# Fitting an antibody to a charged helix and a hydrophobic tail

How can one binder suit a surface where charged and oily groups lie side by side? Our target, a nucleotidyltransferase domain-containing protein from Pseudanabaena cinerea, poses that problem. The site includes a helix bearing lysines and glutamates, a short strand, and a hydrophobic tail at the end of the chain.

The target sequence: MESKVLLQRIKEIVYEIEPTAQIFLYGSRARANARPDSDWDILILVDGVVNPSRRDRLRHQIYEIEWETGEVICSIIRSRQEWNTPRFQQTPFSKSIEKEAILL

The starting antibody Fv: VH: EVQLVESGPALVKPTQTLTLTCSFSGFSLSAPLTGVSWIRQPPGKALEWLALIEVTPSRDYITYSSSLKTRLTISKDTSKSQVVLTMTNMDPVDTATYYCARSDIDVERMAIFIDLWGRGTLVTVSS VL: QPVLTQPPSASGTPGQRVTISCSGSSSDVFPYGASWYQQVPGTAPKLLIYGNNARPSGVPDRFSGSKSATSASLAISGLQSEDEADYYCAAVAGIYTRVWVFGGGTKLTVL

Predicted starting complex, target first:
């Protein structure tokens, strides 16, 4: 599946159940050094508490895309409030997102 | 052939609401990661971005210029291949050429850009 | 919020190389790359460069772009009389939004 088509599908599915989410592509696909078999690394920021039920509902929708396309999509779902704390903003992961992530 | 064409009134009076239509052909708003923006240019002055719409089957993603947000509404008419901008409470300082434009994303380059512009339509606000 | 600052004018003679700068108000103003637009008087803008240095099909290779920490640059080598136009840089403001910002534009005169 073409990259843009896949990313559009991810954007659509996530926004159906999390209409205020921010969705980012990161990792090798965002850095332009991906192999054809590289994973799709996705960060999803949502408002409020991320409990297991909420996370699992998003991951189920993403699993449906993986099933349809044969692609591997690695998702991280975080609370926007937690993301914006100094503790998280000081992490290497947060810093790499600031430098290389693509908002979808 | 891909194109966008702006249409609307050439003259509006102060306080009136402006409605502009962007009619496009050769592409679909549902194309992956495609957006349509409105940008204006007062005579002899710089380009100013106004609004963006990115369309999906479930919802539209809309972003407005922060300084003009309260006066702007952007929407789509998918059946007519159109994007519509409404701007309330027009003033002579809003006299400008208004452009609609298509934006695109190059994922491999991590780039977002405007790849196609309409020819523009001049709107004069005068009493 | 972000402001992109360009010199209001630039000039050169045919055959010369001219560089137009685009400076941001902070150190990382181009997370999605700078793009450059040429506007011949009386016409709509046209894409010249995107992603800091990429040329779309049909743009001559004498147009090039680059980026440093706080700024982007458009270079025109082998300057020609038809290059006389207004040039705008633009970018999306930050990684958390889809807000666009345009520079003030640079009027290029070919002497």
């Amino acid at each position: 599946m073409e990259s843009k088509v896949l990313l559009q599908r991810i954007k659509e599915i996530v926004y159906e159940i999390e209409p205020t989410a921010q969705i980012f592509l990161y990792g090798s696909r965002a850095r332009a050094n991906a192999r054809p078999d590289s994973d799709w690394d996705i960060l999803i920021l949502v408002d409020g508490v991320v409990n297991p039920s909420r996370r699992d509902r998003l991951r189920h929708q993403i699993y449906e895309i993986e099933w349809e396309t044969g692609e591997v999509i690695c998702s991280i779902i975080r609370s926007r409030q937690e993301w914006n704390t100094p503790r998280f903003q000081q992490t290497p992961f947060s810093k790499s997102i600031e430098k290389e992530a693509i908002l979808l | 052939e891909v194109q966008l064409v702006e249409s609307g009134p050439a003259l509006v009076k102060p306080t009136q609401t402006l409605t502009l239509t962007c009619s496009f052909s050769g592409f679909s708003l549902s194309a992956p990661l495609t957006g349509v923006s409105w940008i204006r240019q007062p005579p002899g002055k710089a380009l100013e971005w106004l609004a963006l719409i990115e369309v999906t089957p479930s919802r539209d993603y809309i972003t407005y210029s922060s300084s003009l947000k309260t006066r702007l509404t952007i929407s789509k008419d998918t059946s007519k291949s159109q994007v519509v901008l409404t701007m309330t409470n027009m003033d002579p300082v809003d006299t400008a050429t208004y452009y609609c434009a298509r934006s695109d994303i190059d994922v491999e380059r991590m780039a977002i850009f405007i790849d196609l512009w309409g020819r523009g339509t001049l709107v004069t606000v005068s009493s | 919020q972000p402001v992109l600052t360009q010199p209001p004018s630039a000039s050169g003679t045919p055959g010369q190389r001219v560089t137009i700068s685009c400076s941001g108000s902070s150190s990382d103003v181009f997370p999605y790359g700078a793009s450059w637009y040429q506007q011949v008087p009386g016409t709509a803008p046209k894409l010249l460069i995107y992603g800091n240095n990429a040329r779309p099909s049909g743009v001559p290779d004498r147009f090039s772009g680059s980026k440093s920490a706080t700024s982007a640059s458009l270079a025109i080598s082998g300057l020609q009389s038809e290059d006389e136009a207004d040039y705008y840089c633009a970018a999306v403001a930050g990684i958390y939004t889809r807000v666009w910002v345009f520079g003030g534009g640079t009027k290029l005169t070919v002497l």

Everything said here about structure and binding comes from computation, and none of it has been measured. Each design is made from the best design so far and compared with it. Numbering runs sequentially along each chain; antibody residues are marked VH or VL, and unmarked residues belong to the target.

## The CDR3 loops at the target's tail

VL T97, in CDR-L3, only grazes target L103. Would we expect the substitution VL T97Y to bind less well than the starting design?

Yes, weaker binding is predicted. The tyrosine also just grazes L103, so its bulk buys no new contact, though that alone does not explain the decline. We keep threonine.

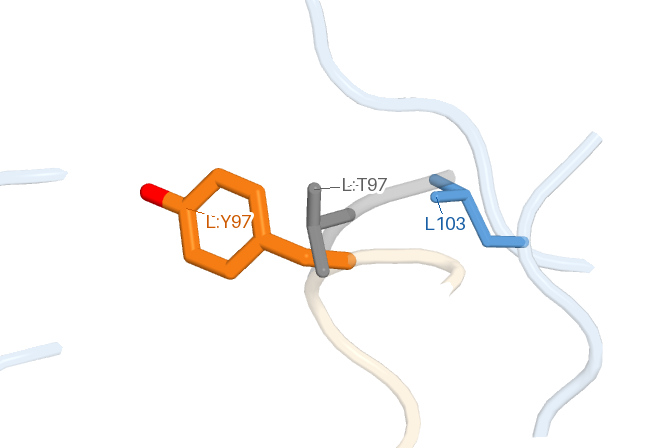
VL T97Y beside target L103, with the old side chain gray, the new one orange and target residues blue. Here and below, any dashes link polar atoms that lie close in one sampled model; some don't hold up in repeat predictions, and the text doesn't count them.

VH I112, in CDR-H3, has no steady contact with the target. What does VH I112W mean for binding?

Predicted binding is enhanced, and this becomes the best design so far. The tryptophan lightly touches target I102 and L103. Elsewhere, VH P32 gains contact with Q8 and VL R98 a hydrogen bond to the backbone of L104, while VH I105 loses its backbone hydrogen bond to K4. The large ring may reach a hydrophobic surface that isoleucine misses, but its touch is light enough that the surrounding adjustments could matter as much.

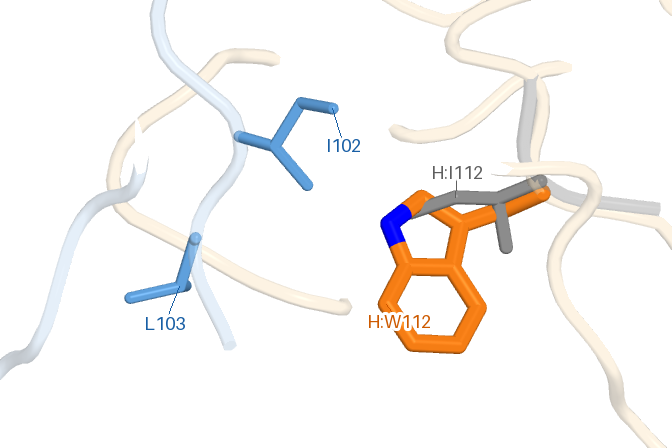
VH I112W with target I102 and L103.

## Along the helix and the strand

VH Y61, in CDR-H2, rests against target Y15. Is the binder weaker or stronger with VH Y61H?

Neither, according to the prediction. Histidine keeps the contact with Y15 and also lies against K11, which suggests that a smaller aromatic ring can do the same job. With no clear gain, tyrosine stays.

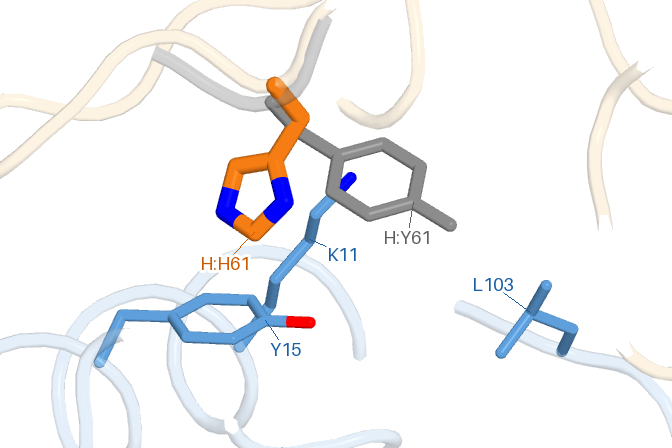
VH Y61H with target K11, Y15 and L103.

VL Y96, in CDR-L3, packs against target F24 and E98, hydrogen-bonds to W83 and E98, and makes a backbone hydrogen bond with Q22. How does predicted affinity change with VL Y96D?

It falls. Of those contacts, aspartate retains only the one with F24, and neighbouring VL I95 shifts from target I97 to A101. Tyrosine offers both a broad ring and a hydroxyl at its tip. Aspartate is probably too short to replace either, and it brings a negative charge near E98. We keep tyrosine.

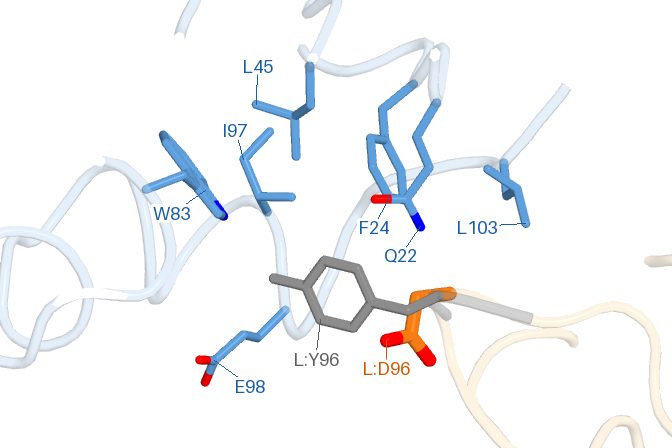
VL Y96D with target residues including Q22, F24, W83 and E98.

VH L33, in CDR-H1, lies against target K4 and L7 and has a backbone hydrogen bond with Q8. Does VH L33S make the binder less sticky?

Yes, it is predicted to be far less sticky. The complex can no longer be modelled with confidence, so we have no new contacts to read. A small polar serine presumably cannot cover L7 and the hydrocarbon stem of K4 as leucine does. Leucine stays.

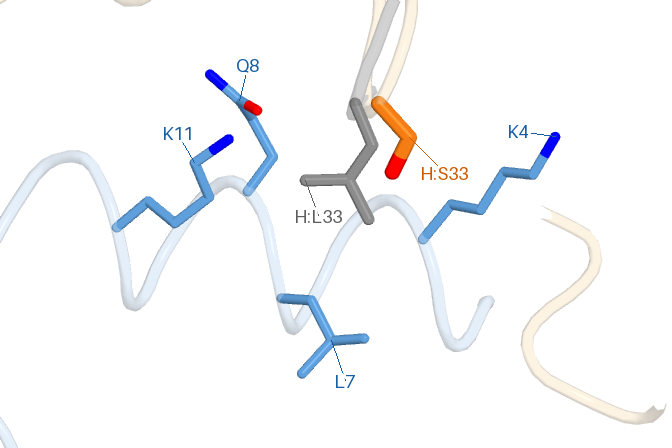
VH L33S with target K4, L7, Q8 and K11.

VL R98, in CDR-L3, hydrogen-bonds to the backbone of target L103 and L104, while its positive charge sits close to that of K11. Would we anticipate poorer binding from VL R98Q?

Yes, much poorer binding is anticipated. Glutamine removes the like-charge pairing, but it loses the hydrogen bonds and merely brushes L103. VL Y32 also loses its bond to the backbone of A101. Arginine's reach and hydrogen-bond donors seem to be worth more than any repulsion costs, so an awkward-looking charge need not be a defect. We keep arginine.

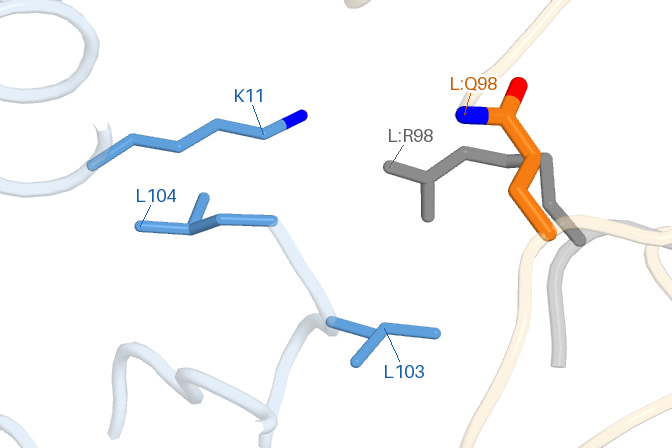
VL R98Q with target K11, L103 and L104.

## Between the helix and the tail

The next design combines VH Y61R, VH M110L and VL Y32S. Beforehand, VH Y61 rests on target Y15, and VH M110, in CDR-H3, lies against E100, A101 and I102. VL Y32, in CDR-L1, touches I102 and hydrogen-bonds to the backbone of A101 and L103. What do these substitutions together mean for binding?

Predicted binding is enhanced, and all three pass into the new best design so far. VH R61 reaches L103 and hydrogen-bonds to the backbone of L104, with its charge near K11. VH L110 meets L25, A30 and I102, while VL S32 only skims I102. Elsewhere, VH I105 gains packing on K4 and I102, and VH E54 loses its salt bridge with K11. Better hydrophobic packing by CDR-H3 is a plausible reason, but this design cannot tell us which substitution helps.

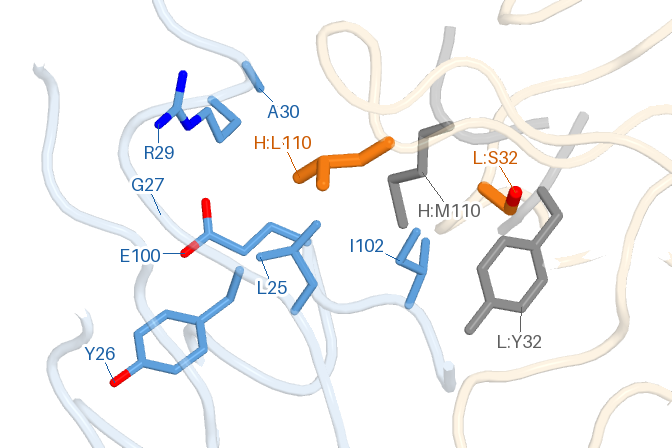
VH M110L and VL Y32S with target residues including L25, A30, E100 and I102.

VH P32, in CDR-H1, sits against target K4, V5 and Q8. Is the binder weaker or stronger with VH P32T?

Weaker, the model predicts. Threonine keeps only a faint touch on Q8, and adjacent VH L33 loses both its packing on K4 and its backbone hydrogen bond with Q8. Proline's ring restricts the backbone, so it may hold this loop in shape as well as supplying contact. Proline stays.

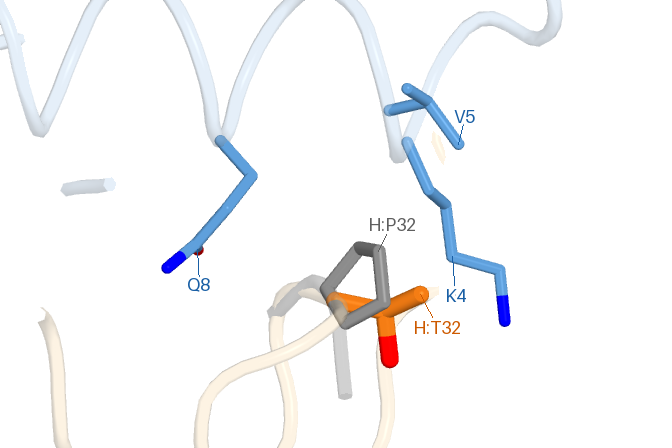
VH P32T with target K4, V5 and Q8.

VH S58, in CDR-H2, now hydrogen-bonds to the backbone of target E12. What happens to predicted affinity with VH S58T?

It holds steady. Threonine gives up that bond and leans on E16 instead. Either the two contacts are of similar worth or neither matters much. We keep serine.

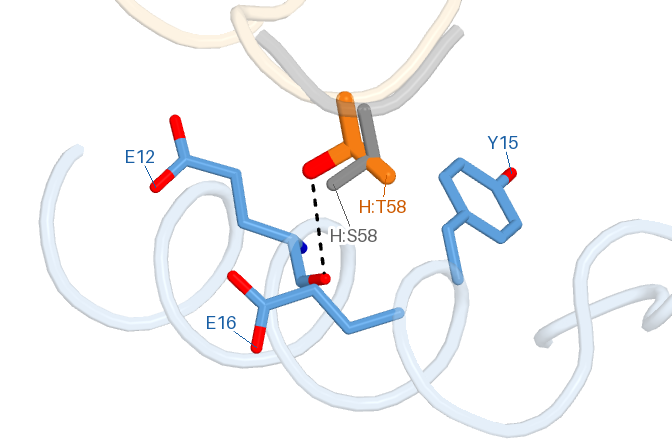
VH S58T with target E12, Y15 and E16.

VH D104, in CDR-H3, forms a salt bridge with target K4. Does the binder become less sticky with VH D104L?

Yes, far less sticky in the prediction, which yields no reliable placement of the antibody on the target. Leucine cannot pair with the lysine's charge, and that loss is the likeliest cause, although a change in loop shape could contribute. Aspartate stays.

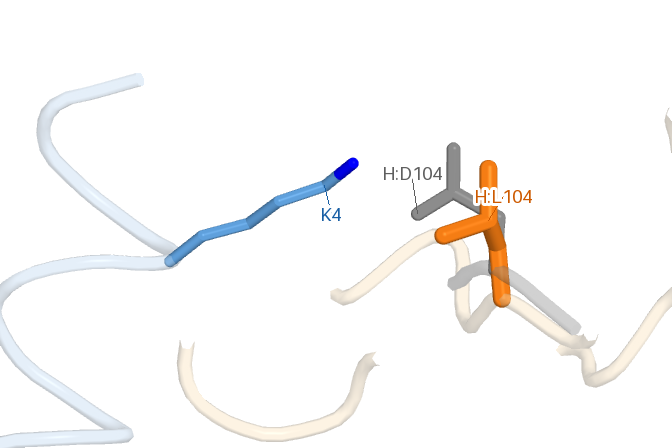
VH D104L near target K4, with the variant laid onto the earlier design's pose.

VH R61 contacts target L103 and the backbone of L104, with its charge close to K11. Would we expect VH R61Y, which restores the original residue, to bind less well?

No, better binding is expected, and this becomes the best design so far. Tyrosine packs against K11 and Y15, the salt bridge between VH E54 and K11 returns, and VH L33 and VH T56 gain contact with Q8. A neutral ring seems to suit this spot better than a positive charge, which fits the result with histidine too.

The earlier combination therefore appears to have improved despite its arginine. The credit goes to VH M110L and VL Y32S as a pair, since neither is tried alone.

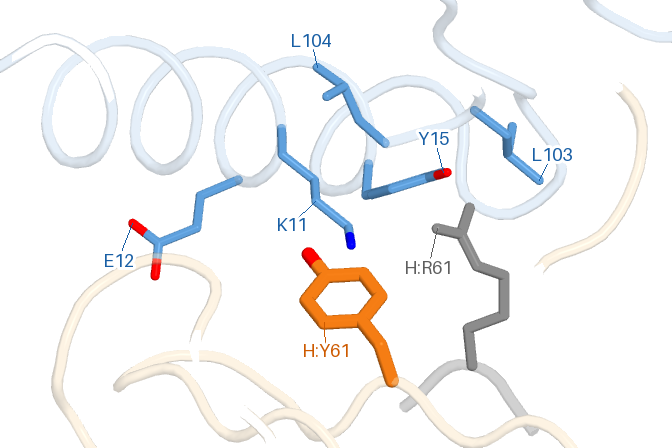
VH R61Y with target K11, E12, Y15, L103 and L104.

## CDR-H1 and the hydrophobic face of CDR-H3

VH S30, in CDR-H1, makes only glancing contact with target Q8. What does VH S30L mean for binding?

Predicted binding is essentially unaltered. Leucine's contact with Q8 is just as faint, and a hydrophobic side chain presumably gains little with nothing to bury itself against. Serine stays.

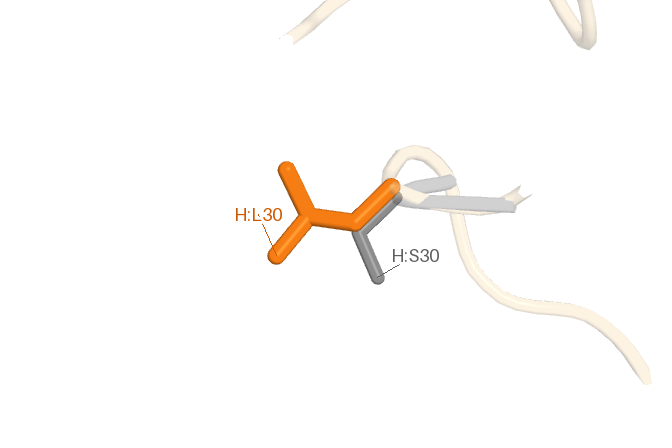
VH S30L, with no target residue close enough to be drawn.

VH L110 now nestles against target L25, Y26 and I102. Is the binder weaker or stronger with VH L110E?

It is predicted to be weaker. Glutamate still touches L25 and I102 and trades Y26 for R29, but no salt bridge with that arginine appears. Farther off, VH T56 loses its hold on Q8 and E12. Placing a carboxylate among hydrophobic residues probably costs more than a nearby positive charge repays. We keep leucine.

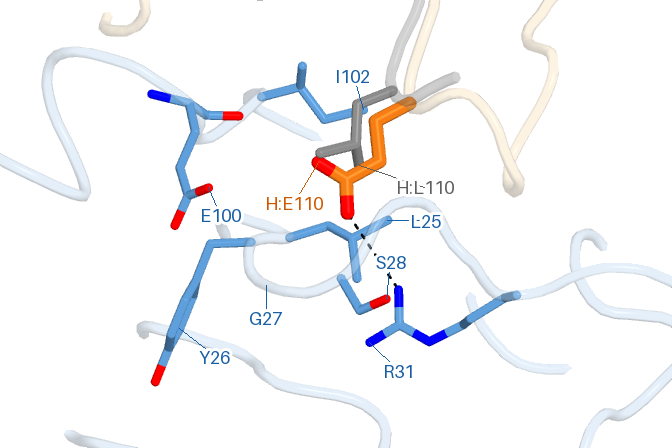
VH L110E with target residues including L25, Y26 and I102.

VH L33 packs against target K4, L7 and Q8, and keeps its backbone hydrogen bond with Q8. How does predicted affinity change with VH L33Y?

It falls. Tyrosine touches L7 and Q8 and extends to K11 and L104, but gives up K4 and the hydrogen bond. VH E54 loses its salt bridge with K11, and VH W112 loses its hold on I102 and the backbone of L103. The larger ring seems to disturb its neighbours. Since serine also does badly, this position appears to need both the oiliness and the size of leucine, which stays.

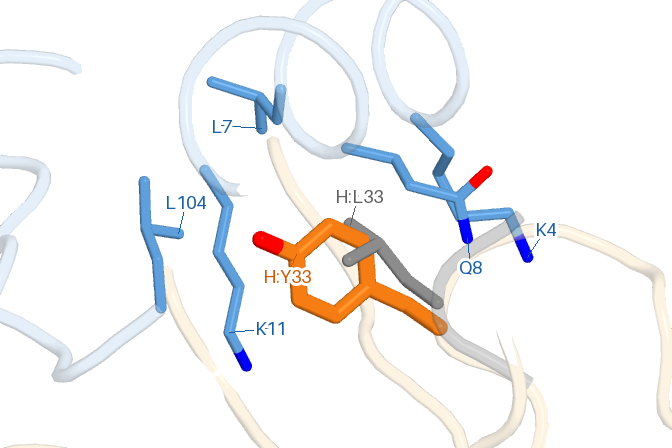
VH L33Y with target K4, L7, Q8, K11 and L104.

## The interface as a whole

The best design overall is the one produced by VH R61Y. It differs from the start by VH M110L, VH I112W and VL Y32S. Its interface is modelled with confidence, and its predicted binding is far better than the starting design's.

Its sequence: VH: EVQLVESGPALVKPTQTLTLTCSFSGFSLSAPLTGVSWIRQPPGKALEWLALIEVTPSRDYITYSSSLKTRLTISKDTSKSQVVLTMTNMDPVDTATYYCARSDIDVERLAWFIDLWGRGTLVTVSS VL: QPVLTQPPSASGTPGQRVTISCSGSSSDVFPSGASWYQQVPGTAPKLLIYGNNARPSGVPDRFSGSKSATSASLAISGLQSEDEADYYCAAVAGIYTRVWVFGGGTKLTVL

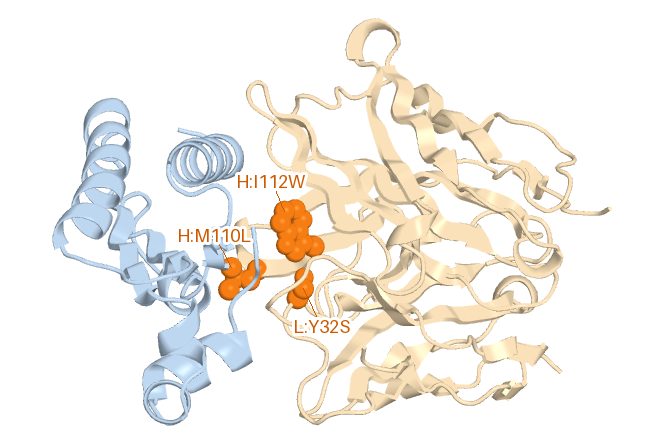
The final complex, with the target pale blue, the binder pale orange and the side chains that differ from the start shown as orange spheres.

What, then, does this target want? Along the helix, the predictions favor proline at VH 32 and leucine at VH 33 to cover K4, V5, L7 and Q8. They favor aspartate at VH 104 opposite K4, and a neutral aromatic ring at VH 61 against K11 and Y15, with VH E54 left free to pair with K11.

Around the strand and tail, they favor leucine at VH 110, tested alongside serine at VL 32, and tryptophan at VH 112, which in the final model packs on I102 and L104 and hydrogen-bonds to the backbone of L103. VL 96 does best with tyrosine against F24, W83 and E98, and VL 98 with arginine beside L103.

The predictions argue against acids at VL 96 or VH 110, arginine at VH 61, a small polar or bulky aromatic residue at VH 33, and removing the charge at VH 104 or VL 98. Extra bulk at the margins offers no predicted reward: it changes little at VH 30 and VH 58, and it hurts at VL 97.